Scientist: What surface does this minibinder cover?

Colleague: The target is an integron-associated effector binding protein domain-containing protein from Bacillaceae. The binder covers a helical face and an aromatic-rich C-terminal stretch, and threads its last strand between two target strands. The structures and verdicts here all come from computation, with no affinity measured.

Scientist: The target sequence is: MKQKVKEFTRDRYFVGMKHPDLLSFHQSVDLPAFWTTFTERFYKSDICHLIDRKEAIGYISFLNESHSYEYYAACEVGEFGETDGFEKIVIPMGEYLFFDIRFADKESEITSVLESLDQLPDFCFEFYPETFNHEEEDLPFS

The starting binder is: HLVERERFELEDGSTLILEVDENGREFLRYITPDGEEYLYYIIEDDDGTKFLFPLYPDELAIPLN

Computed backbone of the complex, before any changes:
């Protein structure tokens, strides 16, 4: 698994939706279905137009020493204004260790990374790749 | 579980595959010439513009300290 250190030179601001269940490493969860619920709501709101280039994250907040965590689906905004009932998430500036995860093995890779730590952090997050942009074609769906 | 409906080979060597689930929901699988895979679903914004949103993450980040 390839890893690298990256620095955020400013706080980054996201709005999101909290998954209704408390999750754990040993539990299978349909995160794509949850993400669909969030993105359908987010992209129907005016907030989705606040910035052009917005990153999407799965924000993971660990509870005490337990292997249980809260999960948020979230998209970047430029600043907090009216949030239309979304949760506010701040990723503080600082240094972060990034791991590439592969499509076919992502649950096991994420779990393996987290289990390798001496101590769980207060939070971590997963990045979603950029939206599809293939210059040659309009999409065949409609 | 996804089933292939249609496959397109692009000039740059990449592949697009239209896949559907058991409910008829459509997804687009994109395979780069180097073999990297991405899976997307369709979102429509409040203006009616459609775009593809990725189904899975590709990086994990952990704060140092």
């Amino acid at each position: 698994m390839k890893q690298k250190v990256k620095e955020f030179t400013r706080d980054r601001y996201f709005v999101g939706m909290k998954h209704p269940d408390l999750l754990s490493f040993h539990q299978s969860v349909d995160l794509p279905a949850f993400w669909t619920t969030f993105t359908e709501r987010f992209y129907k709101s005016d907030i989705c137009h606040l910035i052009d280039r917005k990153e999407a994250i799965g924000y993971i907040s660990f509870l005490n020493e337990s292997h249980s965590y809260e999960y948020y689906a979230a998209c970047e905004v430029g600043e907090f204004g009216e949030t239309d009932g979304f949760e506010k998430i701040v990723i503080p500036m600082g240094e972060y260790l990034f791991f590439d995860i592969r499509f076919a093995d992502k649950e096991s890779e994420i779990t393996s990374v987290l289990e390798s730590l001496d101590q769980l952090p207060d939070f971590c997050f997963e990045f979603y790749p950029e939206t599809f942009n293939h210059e040659e074609e309009d999409l065949p769906f409609s | 579980h996804l089933v292939e409906r249609e496959r397109f080979e692009l000039e740059d060597g990449s592949t697009l595959i239209l896949e559907v689930d058991e409910n008829g929901r459509e997804f687009l699988r994109y395979i780069t010439p180097d073999g990297e895979e991405y899976l997307y679903y369709i979102i429509e914004d409040d203006d009616g513009t459609k775009f593809l949103f990725p189904l899975y993450p590709d990086e994990l980040a952990i704060p140092l300290n």

What does the substitution F51M do in the first round?

Colleague: Predicted binding is about unchanged, so the starting design stays. On binder strand 5, methionine packs against the target's Tyr43 as phenylalanine does, apparently covering that ring equally well.

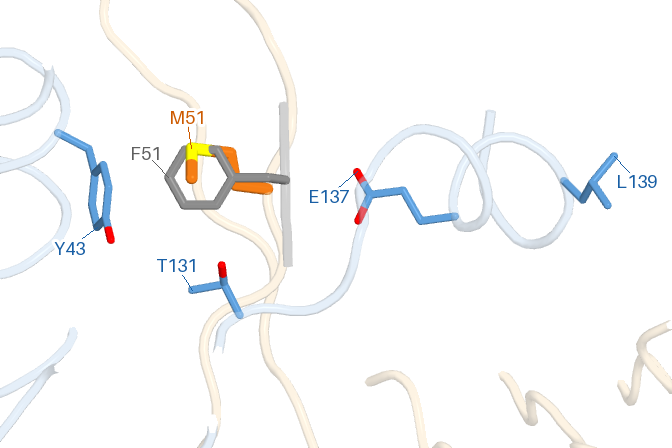
F51M near target Tyr43, Thr131, Glu137 and Leu139, with the old side chain gray, the new one orange and target residues blue. Throughout, dashed lines are the polar contacts of just the one model drawn; only those that persist from model to model count as bonds in the text.

Scientist: What about I43F, on strand 4?

Colleague: The modelled interaction holds level, and the substitution is dropped. Isoleucine touches the target's Thr39 and Tyr43, while phenylalanine keeps only Tyr43. The binder's Tyr41 also trades its hydrogen bond to target Thr39 for one to Glu40, which may compensate.

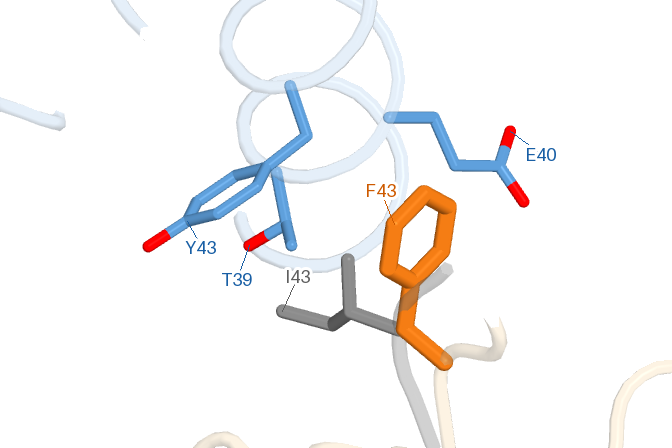
I43F beside target Thr39, Glu40 and Tyr43.

Scientist: And Y41F together with P63R?

Colleague: The pair makes no real difference to predicted binding and is not kept. Lacking a hydroxyl, binder Phe41 loses the hydrogen bond to target Thr39, but packs on Trp35, Thr36 and Thr39. On strand 6, Arg63 gives up proline's contact with target Pro121, reaches Pro92 and hydrogen-bonds to the Met93 backbone. Gains and losses may cancel.

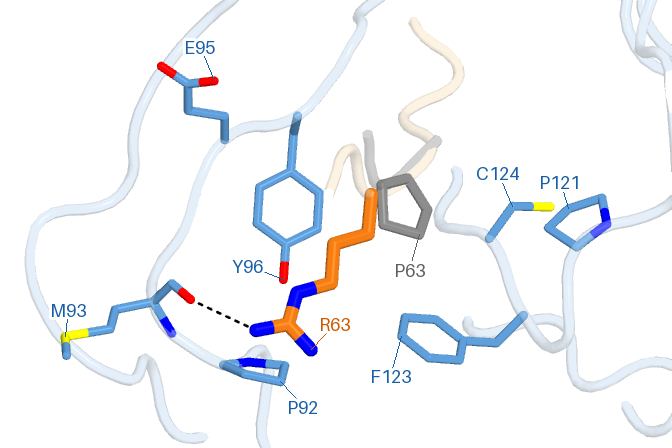
P63R among target Pro92, Met93, Tyr96, Pro121 and Phe123.

Scientist: How does E26A with L52H fare?

Colleague: It is neither a better nor a poorer predicted binder, so neither is retained. On strand 3, binder Glu26 only grazes target Phe141, and alanine makes no lasting contact. The more polar His52 keeps leucine's packing on target Phe132 and adds a backbone hydrogen bond there, perhaps offsetting the loss of Leu139 and Phe141.

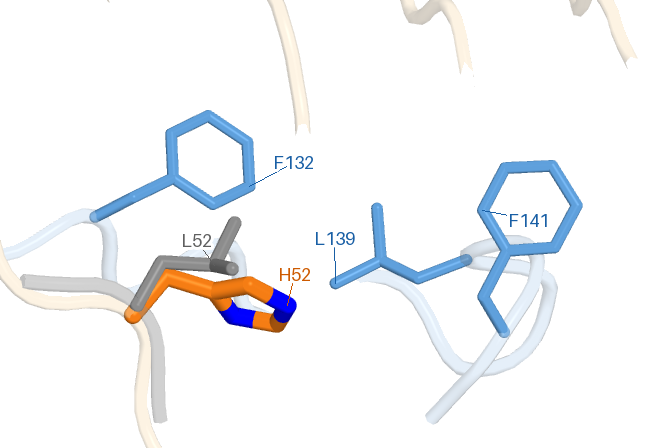
L52H with target Phe132, Leu139 and Phe141.

Scientist: What happens with D12S, in a binder loop?

Colleague: Predicted binding stays much the same, and aspartate remains. It has no stable target contact, whereas serine hydrogen-bonds to the target's Glu137, plausibly helped by removing a negative charge. However, binder Ile42 and Leu52 both lose target Phe141.

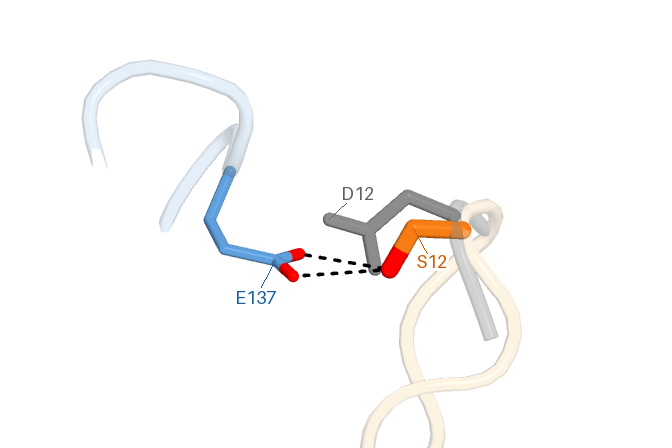
D12S near target Glu137, with the old binder laid onto the new pose.

Scientist: And F51I?

Colleague: This is predicted to improve binding, and it becomes the best design so far. Isoleucine keeps phenylalanine's contact with target Tyr43 and adds Thr131, while binder Leu28 gains target Phe132. I infer that a compact side chain branched near the backbone fits between the target's helix and its C-terminal loop.

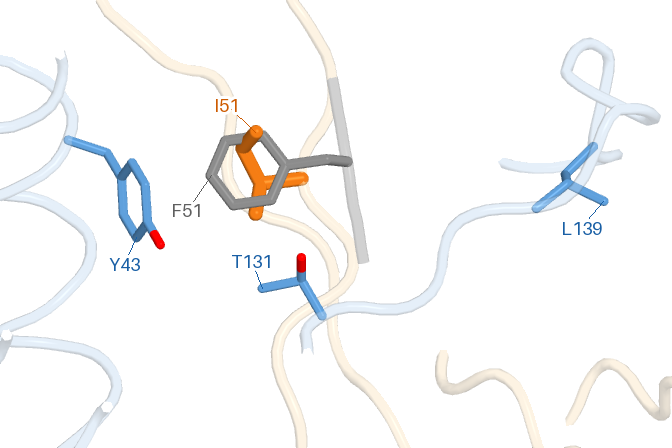
F51I with target Tyr43, Thr131 and Leu139.

Scientist: Building on that, what does L60F do?

Colleague: It leaves the modelled interaction about as strong, so leucine stays. Both residues pair their strand 6 backbone with target Phe99 and pack on Ile110 and Val113. The ring also reaches Ile101, but binder Ile62 exchanges target Pro121 for Leu97. This hydrophobic patch seems to accept bulk without rewarding it.

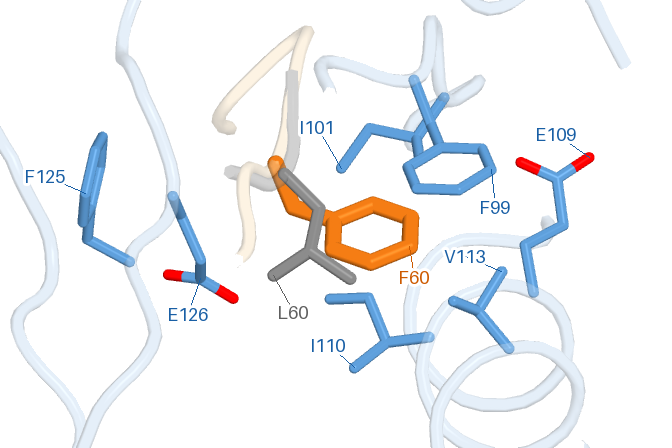
L60F among target Phe99, Ile101, Ile110 and Val113.

Scientist: Suppose Y41F comes with I51M?

Colleague: That is a far poorer predicted binder, and both are discarded. Binder Phe41 gains packing on target Trp35 but loses the Thr39 hydrogen bond, and Met51 holds Tyr43 but loses Thr131. Binder Arg25 also loses its hydrogen bond to target Thr36. This round alone cannot divide the blame.

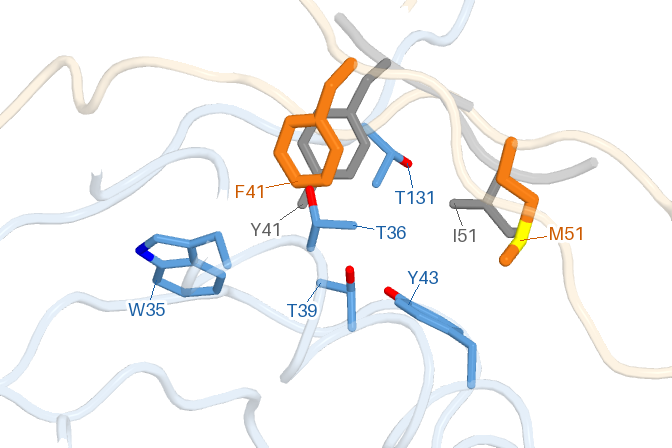
Y41F and I51M with target Trp35, Thr36, Thr39, Tyr43 and Thr131.

Scientist: What about L10M plus D45E?

Colleague: The modelled interaction gets weaker, so the pair is left behind. On strand 1, Met10 loses leucine's packing on target His134. On strand 4, the longer Glu45 merely brushes target Tyr43, which aspartate packs against, and the binder's Asp46 loses its backbone hydrogen bond to that tyrosine. Either substitution could be responsible.

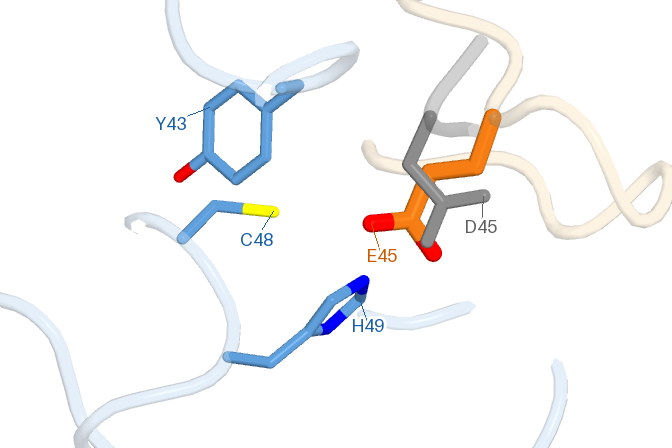
D45E near target Tyr43, Cys48 and His49.

Scientist: And Y41F by itself?

Colleague: It is predicted to impair binding, so tyrosine stays. Phenylalanine packs on target Thr36 and Thr39 but cannot hydrogen-bond to Thr39. The hydroxyl probably helps on this partly polar helix face, although its loss is tolerated in the earlier pairing with P63R.

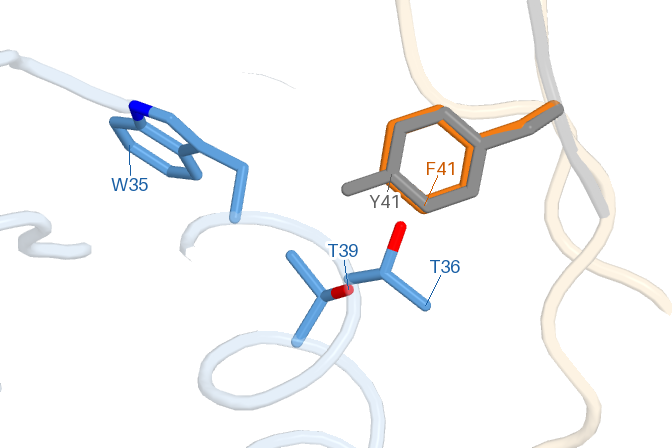
Y41F against target Trp35, Thr36 and Thr39.

Scientist: What does L18V do on strand 2?

Colleague: Predicted binding hardly moves, and leucine is retained. The shorter valine loses target Pro140 but keeps Phe141, which suggests that the Pro140 contact is dispensable here.

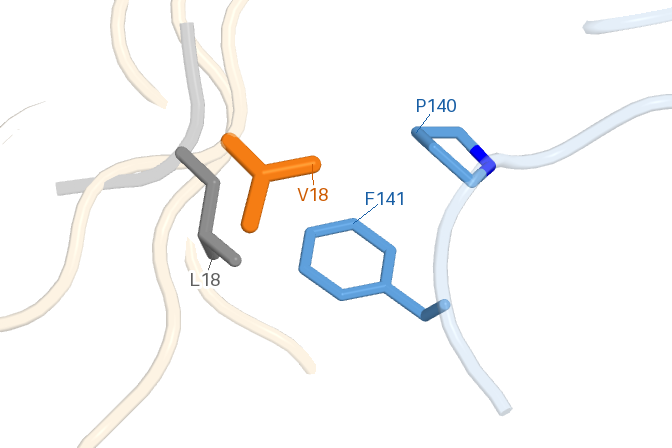
L18V beside target Pro140 and Phe141.

Scientist: How about L18I with I51M?

Colleague: The modelled interaction gets much weaker, and neither is carried forward. Binder Ile18 keeps target Pro140 but loses Phe141, as does binder Leu28. Met51 again lacks isoleucine's contact with target Thr131. Both large drops share I51M, which casts suspicion on it without isolating it.

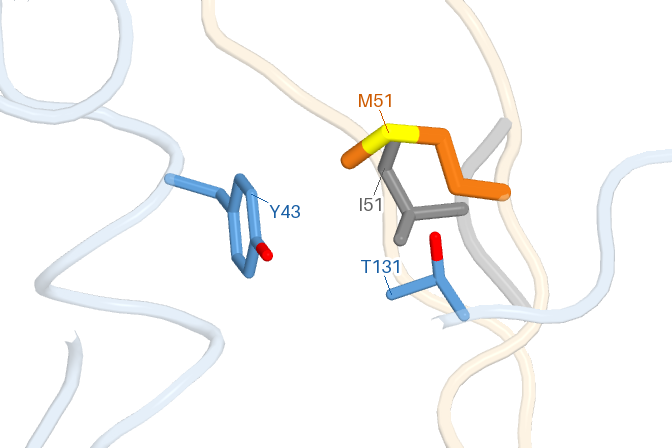
I51M with target Tyr43 and Thr131.

Scientist: And L39G with I62V?

Colleague: They make a poorer predicted binder and are dropped. On strand 4, glycine has no side chain to replace leucine's packing on target Phe103, and it may loosen the strand. On strand 6, valine keeps the backbone pairing with target Leu97 but no longer reaches Phe99. Both remove hydrophobic contact, and their effects cannot be separated.

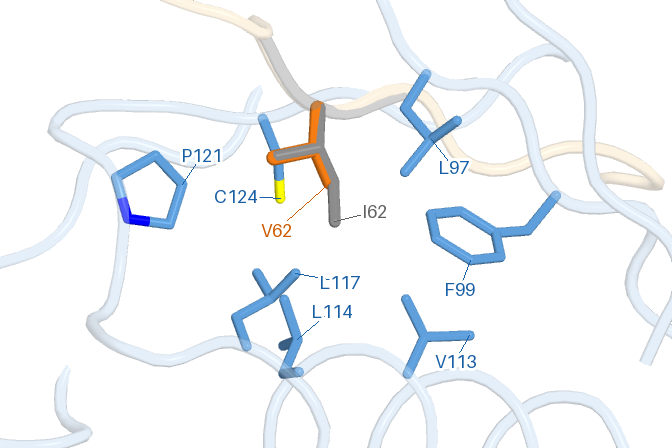
I62V among target Leu97, Phe99, Leu117 and Pro121.

Scientist: What does K50R change on strand 5?

Colleague: Very little in predicted binding, so lysine stays. Arginine lies against target Phe141, where lysine has no persistent contact. Its flat guanidinium group can suit an aromatic ring, but brings no evident benefit here.

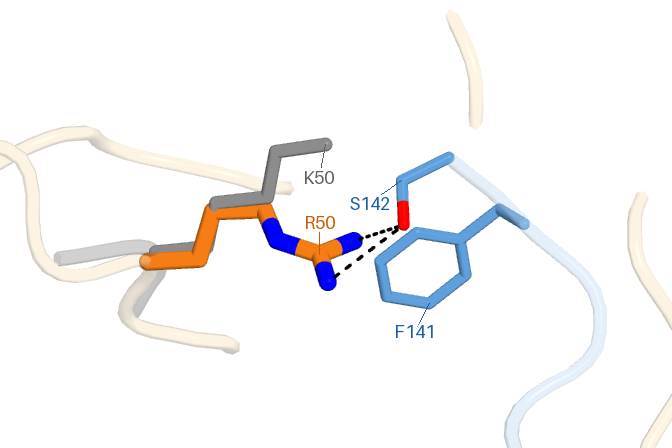
K50R near target Phe141 and Ser142.

Scientist: And reversing a charge on strand 1, with E6R?

Colleague: The modelled interaction is essentially unchanged, and glutamate remains. Glutamate skims target Pro140, and arginine skims Pro140 and Phe141. The position probably lies too near the interface's edge for its charge to matter.

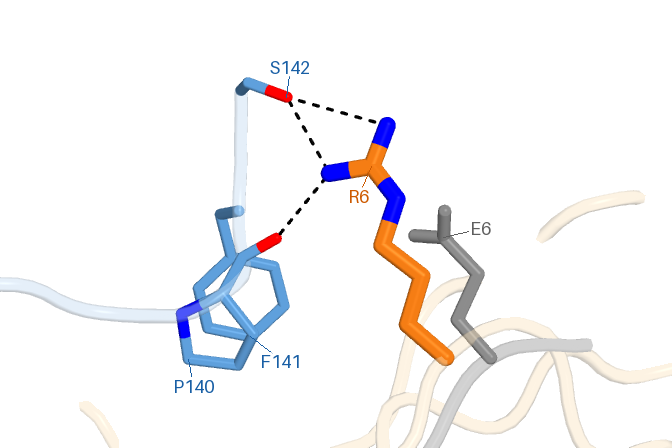
E6R near target Pro140, Phe141 and Ser142.

Scientist: What happens when L18I accompanies P63R?

Colleague: The modelled interaction gets stronger, making this the best design so far, with both added to F51I. Binder Ile18 touches target Pro140 and Phe141, as leucine does. Arg63 keeps target Tyr96, trades Pro121 and Phe123 for Pro92, and donates a hydrogen bond to the Met93 backbone, which proline cannot do. Binder Arg5, Phe8 and Leu10 also gain contacts along the target's tail. Neither substitution appears alone, so the credit belongs to the pair.

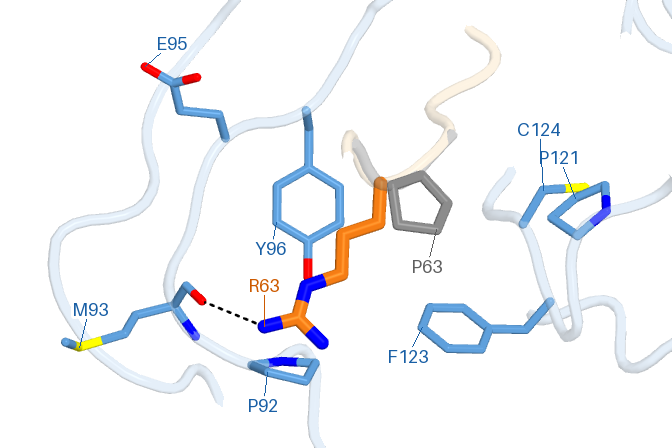
P63R with target Pro92, Met93, Tyr96, Pro121 and Phe123.

Scientist: On that design, what does I51M do alone?

Colleague: It is predicted to impair binding severely, so isoleucine stays. Methionine keeps target Tyr43 but loses Thr131, and binder Arg5, Phe8 and Leu10 lose contacts with the tail. Phenylalanine also misses Thr131, so I infer that bridging Tyr43 and Thr131 is what sets isoleucine apart.

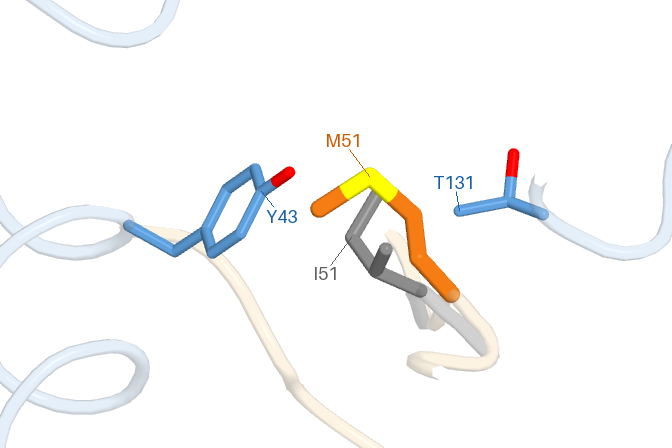
I51M beside target Tyr43 and Thr131.

Scientist: And I43M?

Colleague: This is a poorer predicted binder and is not kept. Isoleucine packs on target Thr39, Glu40 and Tyr43, while methionine retains only Glu40. Some tail contacts go too, and a new salt bridge from binder Arg25 to target Glu40 does not make up the difference. Since the earlier phenylalanine keeps Tyr43 and is tolerated, that contact may matter most.

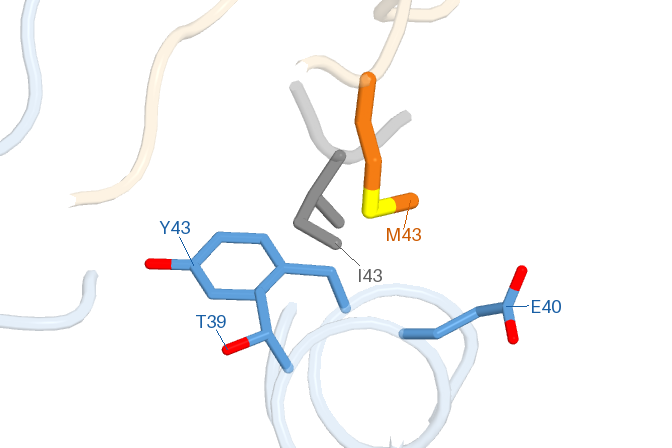
I43M with target Thr39, Glu40 and Tyr43.

Scientist: Which design is best overall?

Colleague: The one carrying L18I, F51I and P63R. It is a far better predicted binder than the start, with a confidently modelled interface. Its sequence is: HLVERERFELEDGSTLIIEVDENGREFLRYITPDGEEYLYYIIEDDDGTKILFPLYPDELAIRLN

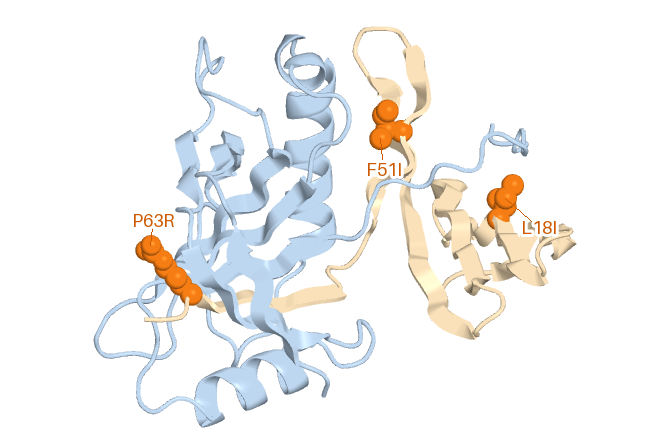
The final complex, with the target pale blue, the binder pale orange and side chains differing from the start as orange spheres.

Scientist: So what does this target want from a binder?

Colleague: The predictions favor a hydrophobic grip on the target's helix, most clearly from binder Ile51 bridging target Tyr43 and Thr131. Binder position 43 needs a nonpolar side chain that reaches that same tyrosine, and position 41 is best as tyrosine, hydrogen-bonded to target Thr39.

The favored design also pairs binder residues 58 to 64 with the target's strands through backbone hydrogen bonds, with Leu60 and Ile62 on hydrophobic surface. Binder Leu28 and Leu52 cover target Phe132 and Phe141, and Ile18 and Arg63 are favored together.

The predictions argue against methionine at binder position 51 or 43, removing the Tyr41 hydroxyl alone, and the pairs L10M with D45E and L39G with I62V. Extra contacts from binder positions 12, 50 and 60 bring no predicted gain.